Designing a minibinder for an exposed strand of a DUF4426 protein

An exposed β-strand poses two chemical problems at once. Its backbone needs hydrogen-bond partners in the proper register, while the side chains around it, here a mix of aliphatic, aromatic and charged groups, need compatible neighbours. The target is a DUF4426 domain-containing protein from Alteromonadales, and the binder is a 94-residue minibinder. All structures and binding outcomes here are computed, and none has been measured.

Target sequence: MKYLILLSSLFLTACSSTPSSFNITETMNIIALAEEHAPQGIKGVFKFKIKASGVVRGKVYLNTELDYRDRRSISVSIAPQLVPEFVQQYGEAPDSFFINKKIEVTGQAKRIKILFISNGRATEKYYYQTHVEINALEQIKLIG

Starting binder: QRRDARYIEMVPLFSKNADGNEVLVAFRATLIEPDGSREYLATLYARPVSEGEVEIDLGELDERLEELGLSLASMEFEVDDDGTIRLYVEPIEQ

This is the structural model for those sequences.
């Protein structure tokens, strides 16, 4: 356990000693920091590989895991009004285009509470997801 | 009724599907002030998980509360007999 803490410190040290443009790229570290600093979360520049996507009432979710409910997943959400701008810039809707792409996201990673409703009634169950909300096209850059 | 507490009242909204059955579509979230005044904050749409199971993402509500200098006060919430949910809020501490 102690060397895992040292490995985390060495990882942070390695991040500061790697290329000059290093950003936090590990989704689990981003999630932990967002939870530690809840409810405001953390601002930063993050790198993600998108594995899956979904659309809910026009809002696009880009997920770093195949199952968006996986607690290791981060969801990058794109406001519905931005979707046409993504289509214009990338030639395709973002929920299709970004699958299997690496992106750099500038924004705020926040812990979001998700309530469970069973058979039309609220339960006492809930869980957390980590989201980065996109409200401007320039918050996402394609990097590969 | 607690006069000093501000809280969110989340009222369930239903619609009929193609088979004529009622399904939960959303919750309408309203801020209730101690003086009884009400402010609409958000409509939080249901996200289906499986048959009979949906999720409600509180992210838009959190965003609206933050704009007002508020956050959700408790991890717990109350549910009335009609399915209305009560969430308590508190000022964001610096």

In the starting model, binder residues 52 to 58, centred on the fifth strand, pair with the target backbone from Asn119 to Lys113. Each step makes one or more edits to the template, the best binder so far.

Is V54S likely to be harmful to binding?

Prediction: No, it is likely beneficial, and the variant becomes the template. On the binder's pairing strand, serine keeps the backbone hydrogen bond to target Ile117 but gives up valine's packing against it. Elsewhere, binder Glu63 gains a salt bridge to target Lys59. These contacts do not clearly explain the gain.

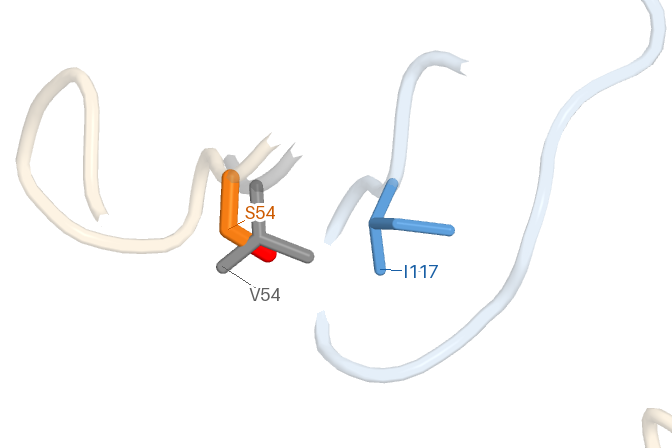
V54S beside target Ile117, with the old side chain gray, the new one orange and the target blue. In every panel, a dashed line is a polar contact in that particular model; the description keeps to bonds found in a majority of the models.

Is there any binding benefit from S54D+S71A+F77Y?

Prediction: No benefit and no harm, so the template stays. Binder Asp54 keeps the backbone bond to target Ile117, while Ala71, on the binder's sixth strand, only grazes target Pro39, where serine packed. In a binder loop, Tyr77 still meets target Leu115 and trades its other packing for a hydrogen bond to the target's Thr123 backbone. Small gains and losses may cancel.

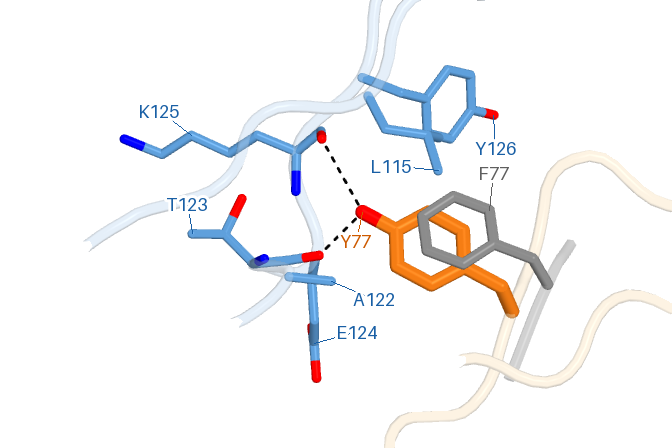
F77Y with target Leu115, Thr123, Glu124 and Tyr126.

Would the S54Y+E55W+F77Y variant hurt the binder's grip on the target?

Prediction: Yes, it is expected to weaken binding greatly. No reliable bound arrangement emerges, so the new contacts are unknown. In the template, binder Glu55 forms a salt bridge with target Arg69 and hydrogen bonds with target Tyr68 and Tyr127. Losing that carboxylate while putting two large rings on the pairing strand is a plausible cause.

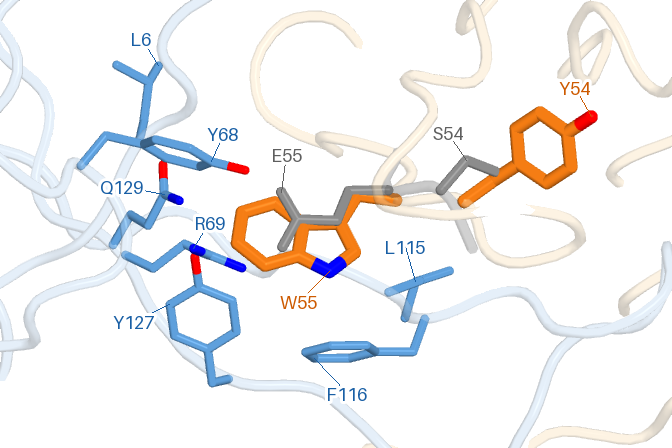
E55W and S54Y with target Tyr68, Arg69, Phe116 and Tyr127.

Is D57F+G59L+D62L likely to harm binding?

Prediction: Yes, likely very harmful, and the binder cannot be placed with confidence. In the template, binder Asp57 rests on target Ile114, while in the binder's first helix Gly59 skims target Ile112 and Asp62 lies against it. Hydrophobic replacements might seem to suit isoleucines, but leucine may not fit where glycine sat. The three effects cannot be separated here.

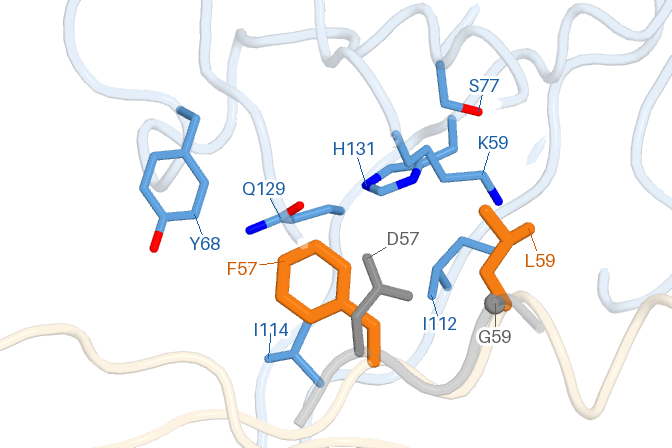
D57F and G59L with target Tyr68, Ile112, Ile114 and His131.

Does binding gain anything from F14I+F27P+E55D?

Prediction: Nothing, and the predicted liability is large. Binder Asp55 retains glutamate's partners, and position 14, on the binder's first strand, still only brushes target Gly120. On the second strand, binder Pro27 loses phenylalanine's contact with target Ile117. Proline lacks the backbone NH used in sheet pairing, so it may disturb the binder's own fold, though the shorter acid could also contribute.

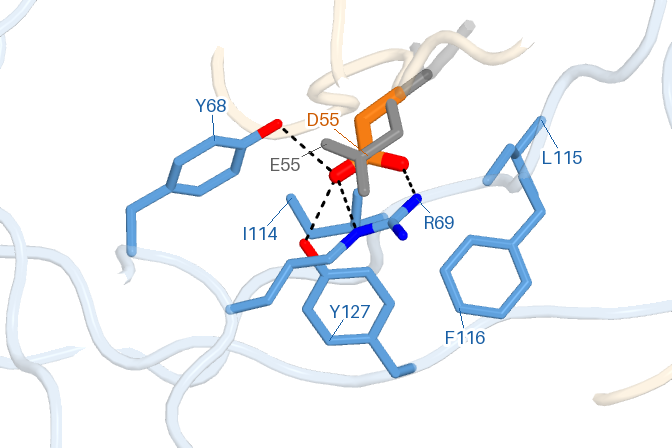
E55D with target Tyr68, Arg69, Ile114 and Tyr127.

Would Y45D loosen the binder's hold?

Prediction: Yes, modelled binding weakens. Tyr45, on the binder's third strand, lies against target Arg57. Aspartate forms a salt bridge with that arginine and also touches target Val56, while contacts with target Pro39 and Leu115 are lost elsewhere. An exposed ion pair competes with water and may be worth less than an aromatic ring laid against arginine.

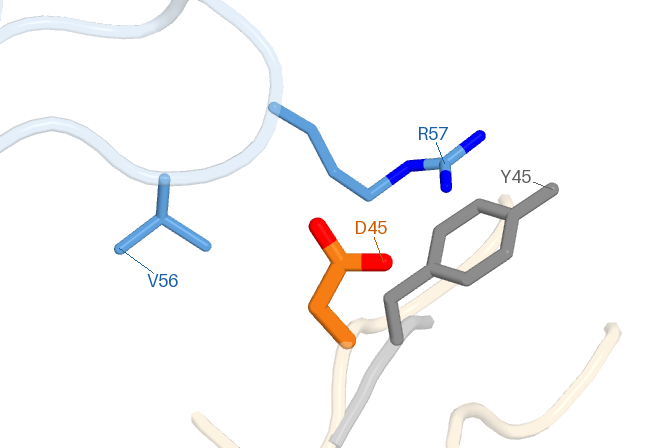
Y45D with target Val56 and Arg57.

Is M10K+E53I+E63R likely to damage binding?

Prediction: Yes, the expected damage is severe. On the binder's helix, Arg63 turns a like-charge pairing with target Glu133 into a salt bridge, but gives up the bridge to target Lys59. Binder Ile53 touches target Ser118 without glutamate's hydrogen bond, and binder Lys10, on the first strand, loses methionine's faint contact with target Leu115. Whatever the new charge pair offers, the other changes apparently outweigh it.

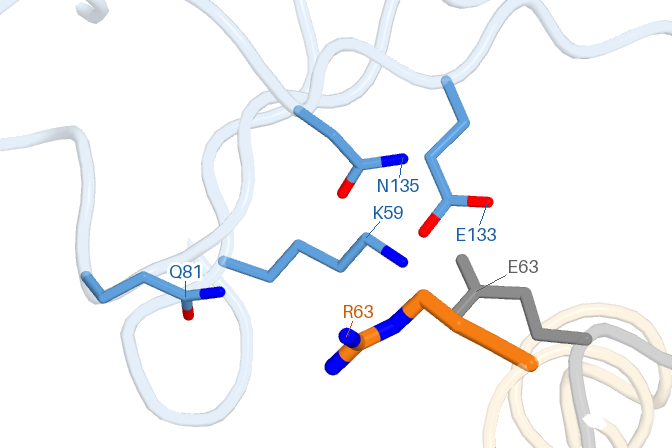
E63R with target Lys59, Glu133 and Asn135.

Any binding benefit from D81E?

Prediction: Neither benefit nor harm is expected. This binder loop residue hydrogen-bonds to target Arg121 through its backbone both before and after, which probably makes side-chain length unimportant. The bridge from binder Glu63 to target Lys59 disappears without evident cost, suggesting that it contributes little. The template still carries only V54S.

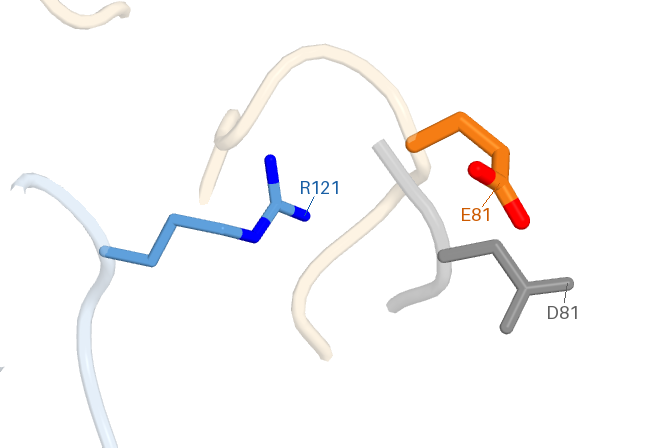
D81E with target Arg121.

Would the R47W+E55V variant hurt the binder's grip?

Prediction: Yes, predicted binding falls sharply. On the binder's fourth strand, Trp47 keeps arginine's contact with target Tyr68 and adds target Val56. Binder Val55 sits against target Ile114 and Phe116 but cannot make glutamate's bonds to target Tyr68, Arg69 and Tyr127. Nonpolar contact seems a poor substitute for that network, although neither edit is tested alone.

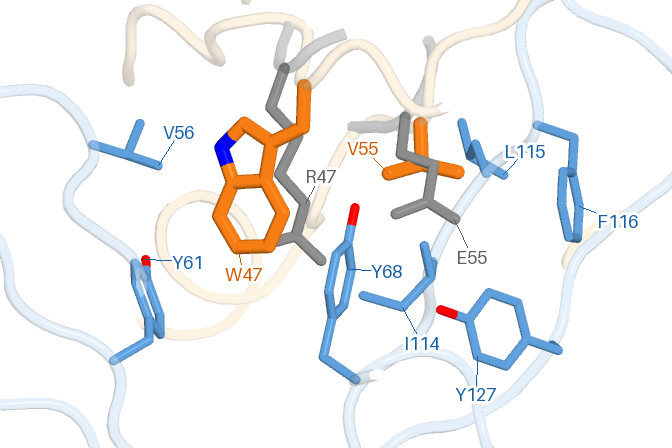
E55V and R47W with target Val56, Tyr68, Ile114, Phe116 and Tyr127.

Is I56V likely to be harmful to binding?

Prediction: No, likely neutral, and the template is unchanged. In the middle of the binder's pairing strand, valine preserves both the backbone bond to target Leu115 and the packing against target Ile117. Both side chains are β-branched and suit a strand, which may explain why one carbon makes so little difference.

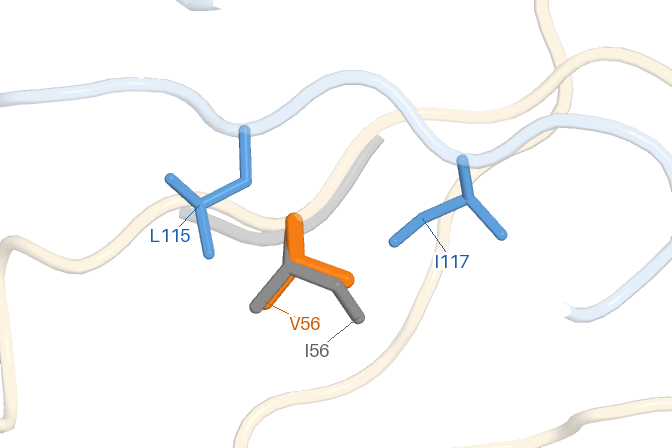
I56V with target Leu115 and Ile117.

Is any binding benefit expected from F27M+I56Y+D57E?

Prediction: None, as the set is computed to be a major liability. Binder Met27 loses steady contact with target Ile117, while binder Tyr56 keeps isoleucine's partners. Binder Glu57 leaves target Ile114 to hydrogen-bond with target Tyr61 and His131, and binder Glu53 lets go of target Ser118. The bulkier side chains may strain the strand pairing, but no single edit can be blamed.

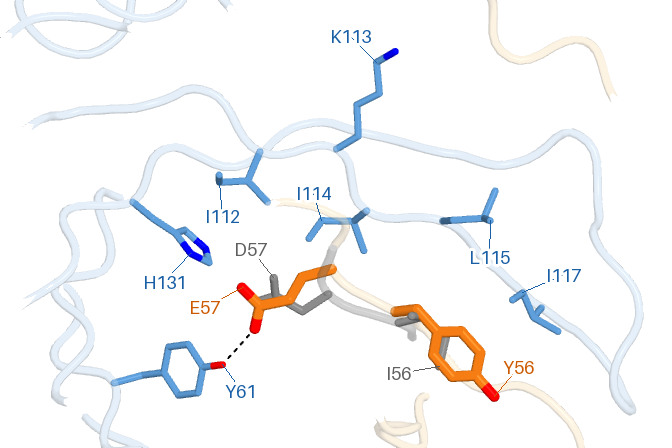
D57E and I56Y with target Tyr61, Ile114, Leu115, Ile117 and His131.

Would R47W+E55W+I56V weaken the binder's hold on the target?

Prediction: Yes, by a wide margin in the model. Binder Trp55 spreads over target Tyr68, Arg69, Ile114, Phe116 and Tyr127, yet makes none of glutamate's polar bonds. Binder Trp47 adds contact with target Val56 and a hydrogen bond to target Tyr68. Since I56V keeps its contacts and is neutral alone, suspicion falls on the tryptophans. Covering more surface apparently does not replace matching its chemistry.

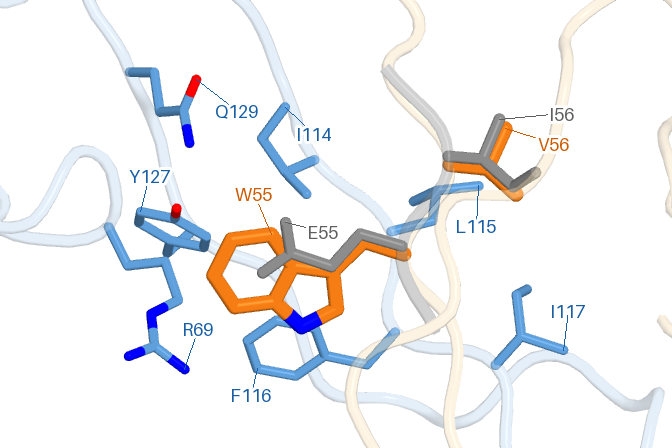
E55W and I56V with target Arg69, Ile114, Phe116, Ile117 and Tyr127.

Is F77Y on its own likely to harm binding?

Prediction: No, it is likely neutral and is not carried forward. Binder Tyr77 stays against target Thr123 and Glu124 and gains a hydrogen bond to the backbone of the former, but loses phenylalanine's packing with target Leu115 and Tyr126. This looks like an even trade.

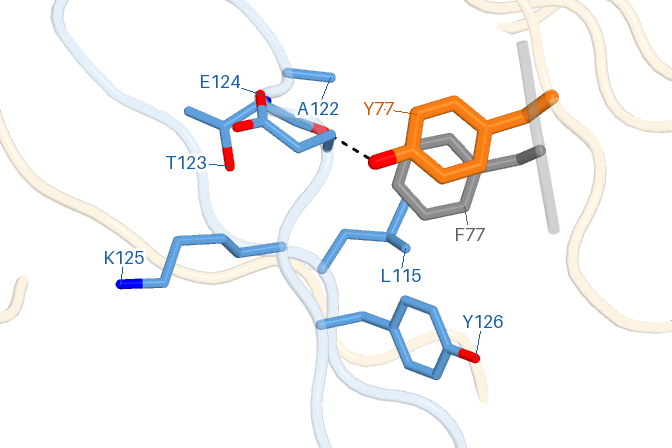
F77Y with target Leu115 and the stretch from Ala122 to Tyr126.

Any binding benefit from D57F+D62Q+I92L?

Prediction: Yes, a predicted benefit, and this variant becomes the template. Binder Phe57 keeps the contact with target Ile114 and reaches the rings of target Tyr61, Tyr68 and His131. Binder Gln62 stays on target Ile112 and adds hydrogen bonds to the target backbone at Arg111 and Lys113, as suits an amide that can both donate and accept. Near the binder's C-terminus, Leu92 touches target Pro39 as well as Gln40.

The credit cannot be divided among the edits. However, D57F also appears in the poorly rated D57F+G59L+D62L, which suggests that one or both leucines are the trouble there.

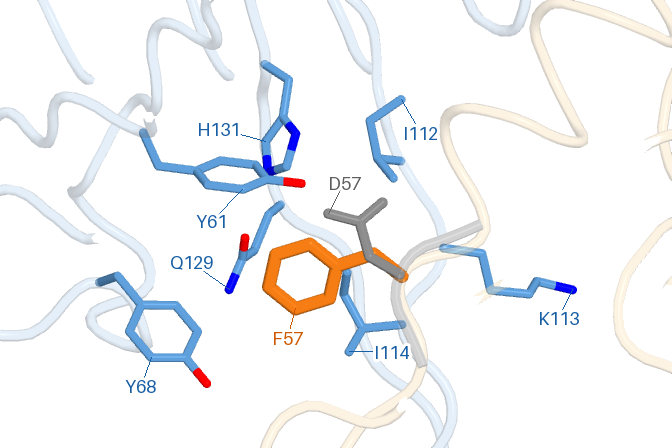
D57F with target Tyr61, Tyr68, Ile114 and His131.

Would the I56V+A73E+M75E variant hurt the binder's grip?

Prediction: Yes, computed binding is far weaker, and the binder docks differently. The backbone of binder residue 56 now pairs with target Ala122 instead of Leu115. In a binder loop, Glu73 bridges to target Arg57, where alanine had grazed target Lys113, and binder Glu75 pairs with the backbone of target Ile117, where methionine had rested on target Tyr126. Given that I56V is tolerated in the earlier template, the two new charges probably disfavor the original arrangement.

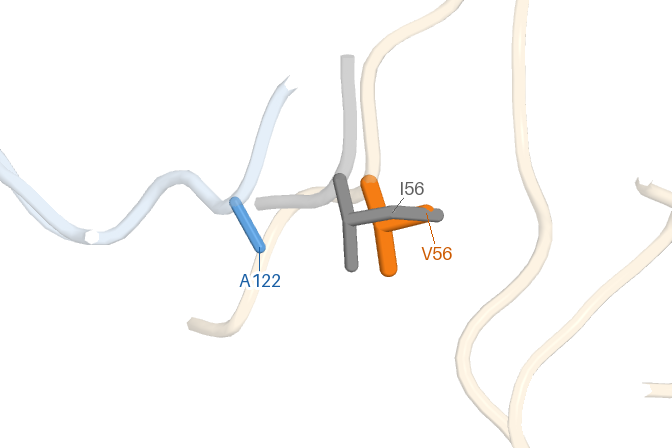
I56V with target Ala122, with the template laid onto the variant's pose.

Is F27H+F57V likely to be harmful to binding?

Prediction: No, likely beneficial, and both edits are kept. Binder His27 only brushes target Ile117 and Ala122, where phenylalanine packed against the isoleucine. Binder Val57 keeps target Ile114 but leaves the aromatic cluster. Elsewhere, binder Arg47 gains a hydrogen bond to target Gln129, binder Ile56 packs against target Leu115, and binder Phe77 replaces Met75 against target Tyr126. Valine's preference for strands may let the pairing settle more closely, though either edit could be responsible.

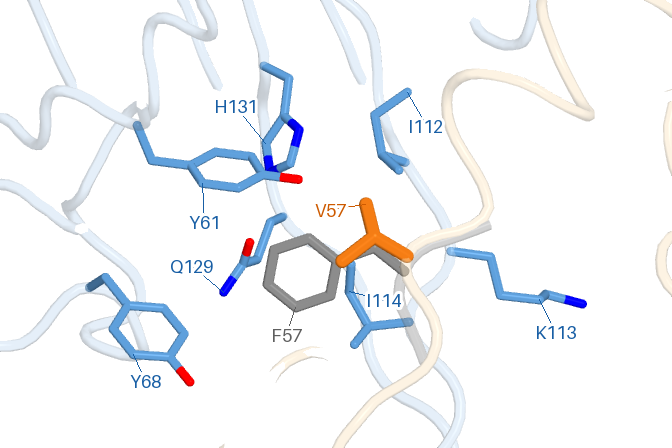
F57V with target Tyr61, Tyr68, Ile114, Gln129 and His131.

This variant is the best design overall and is predicted to bind far better than the starting binder, from which it differs by F27H+V54S+D57V+D62Q+I92L.

Final binder: QRRDARYIEMVPLFSKNADGNEVLVAHRATLIEPDGSREYLATLYARPVSEGESEIVLGELQERLEELGLSLASMEFEVDDDGTIRLYVEPLEQ

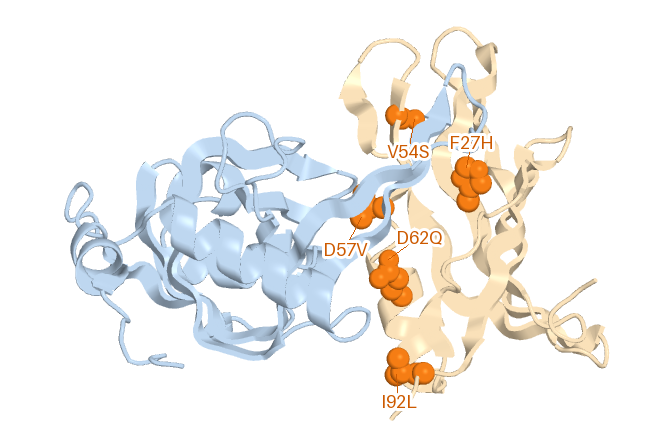
The final complex, with the target pale blue, the binder pale orange and the side chains that differ from the start as orange spheres.

What does this target want from a binder?

The predictions favor a binder strand, residues 52 to 58, paired with the target backbone from Asn119 to Lys113. Along the binder strand they favor Glu53 to hydrogen-bond with target Ser118, a small polar residue at 54, isoleucine or valine at 56, valine or perhaps phenylalanine at 57 against target Ile114, and leucine at 58 against target Lys113 and Leu115. Binder Glu55 appears worth keeping for target Tyr68, Arg69 and Tyr127: every variant replacing it fares far worse, though always alongside other edits.

Around the strand, the favored binder has Tyr45 against target Arg57, Arg47 by target Tyr68 and Gln129, Gln62 bonding to the target backbone, and an aromatic ring at 77. The predictions argue against aspartate at binder position 45 and, less certainly because the edits come in groups, against proline at 27, bulky residues at 54, 56 or 59, tryptophan at 47, and acids at 73 and 75. An added salt bridge or broader contact does not by itself bring better predicted binding.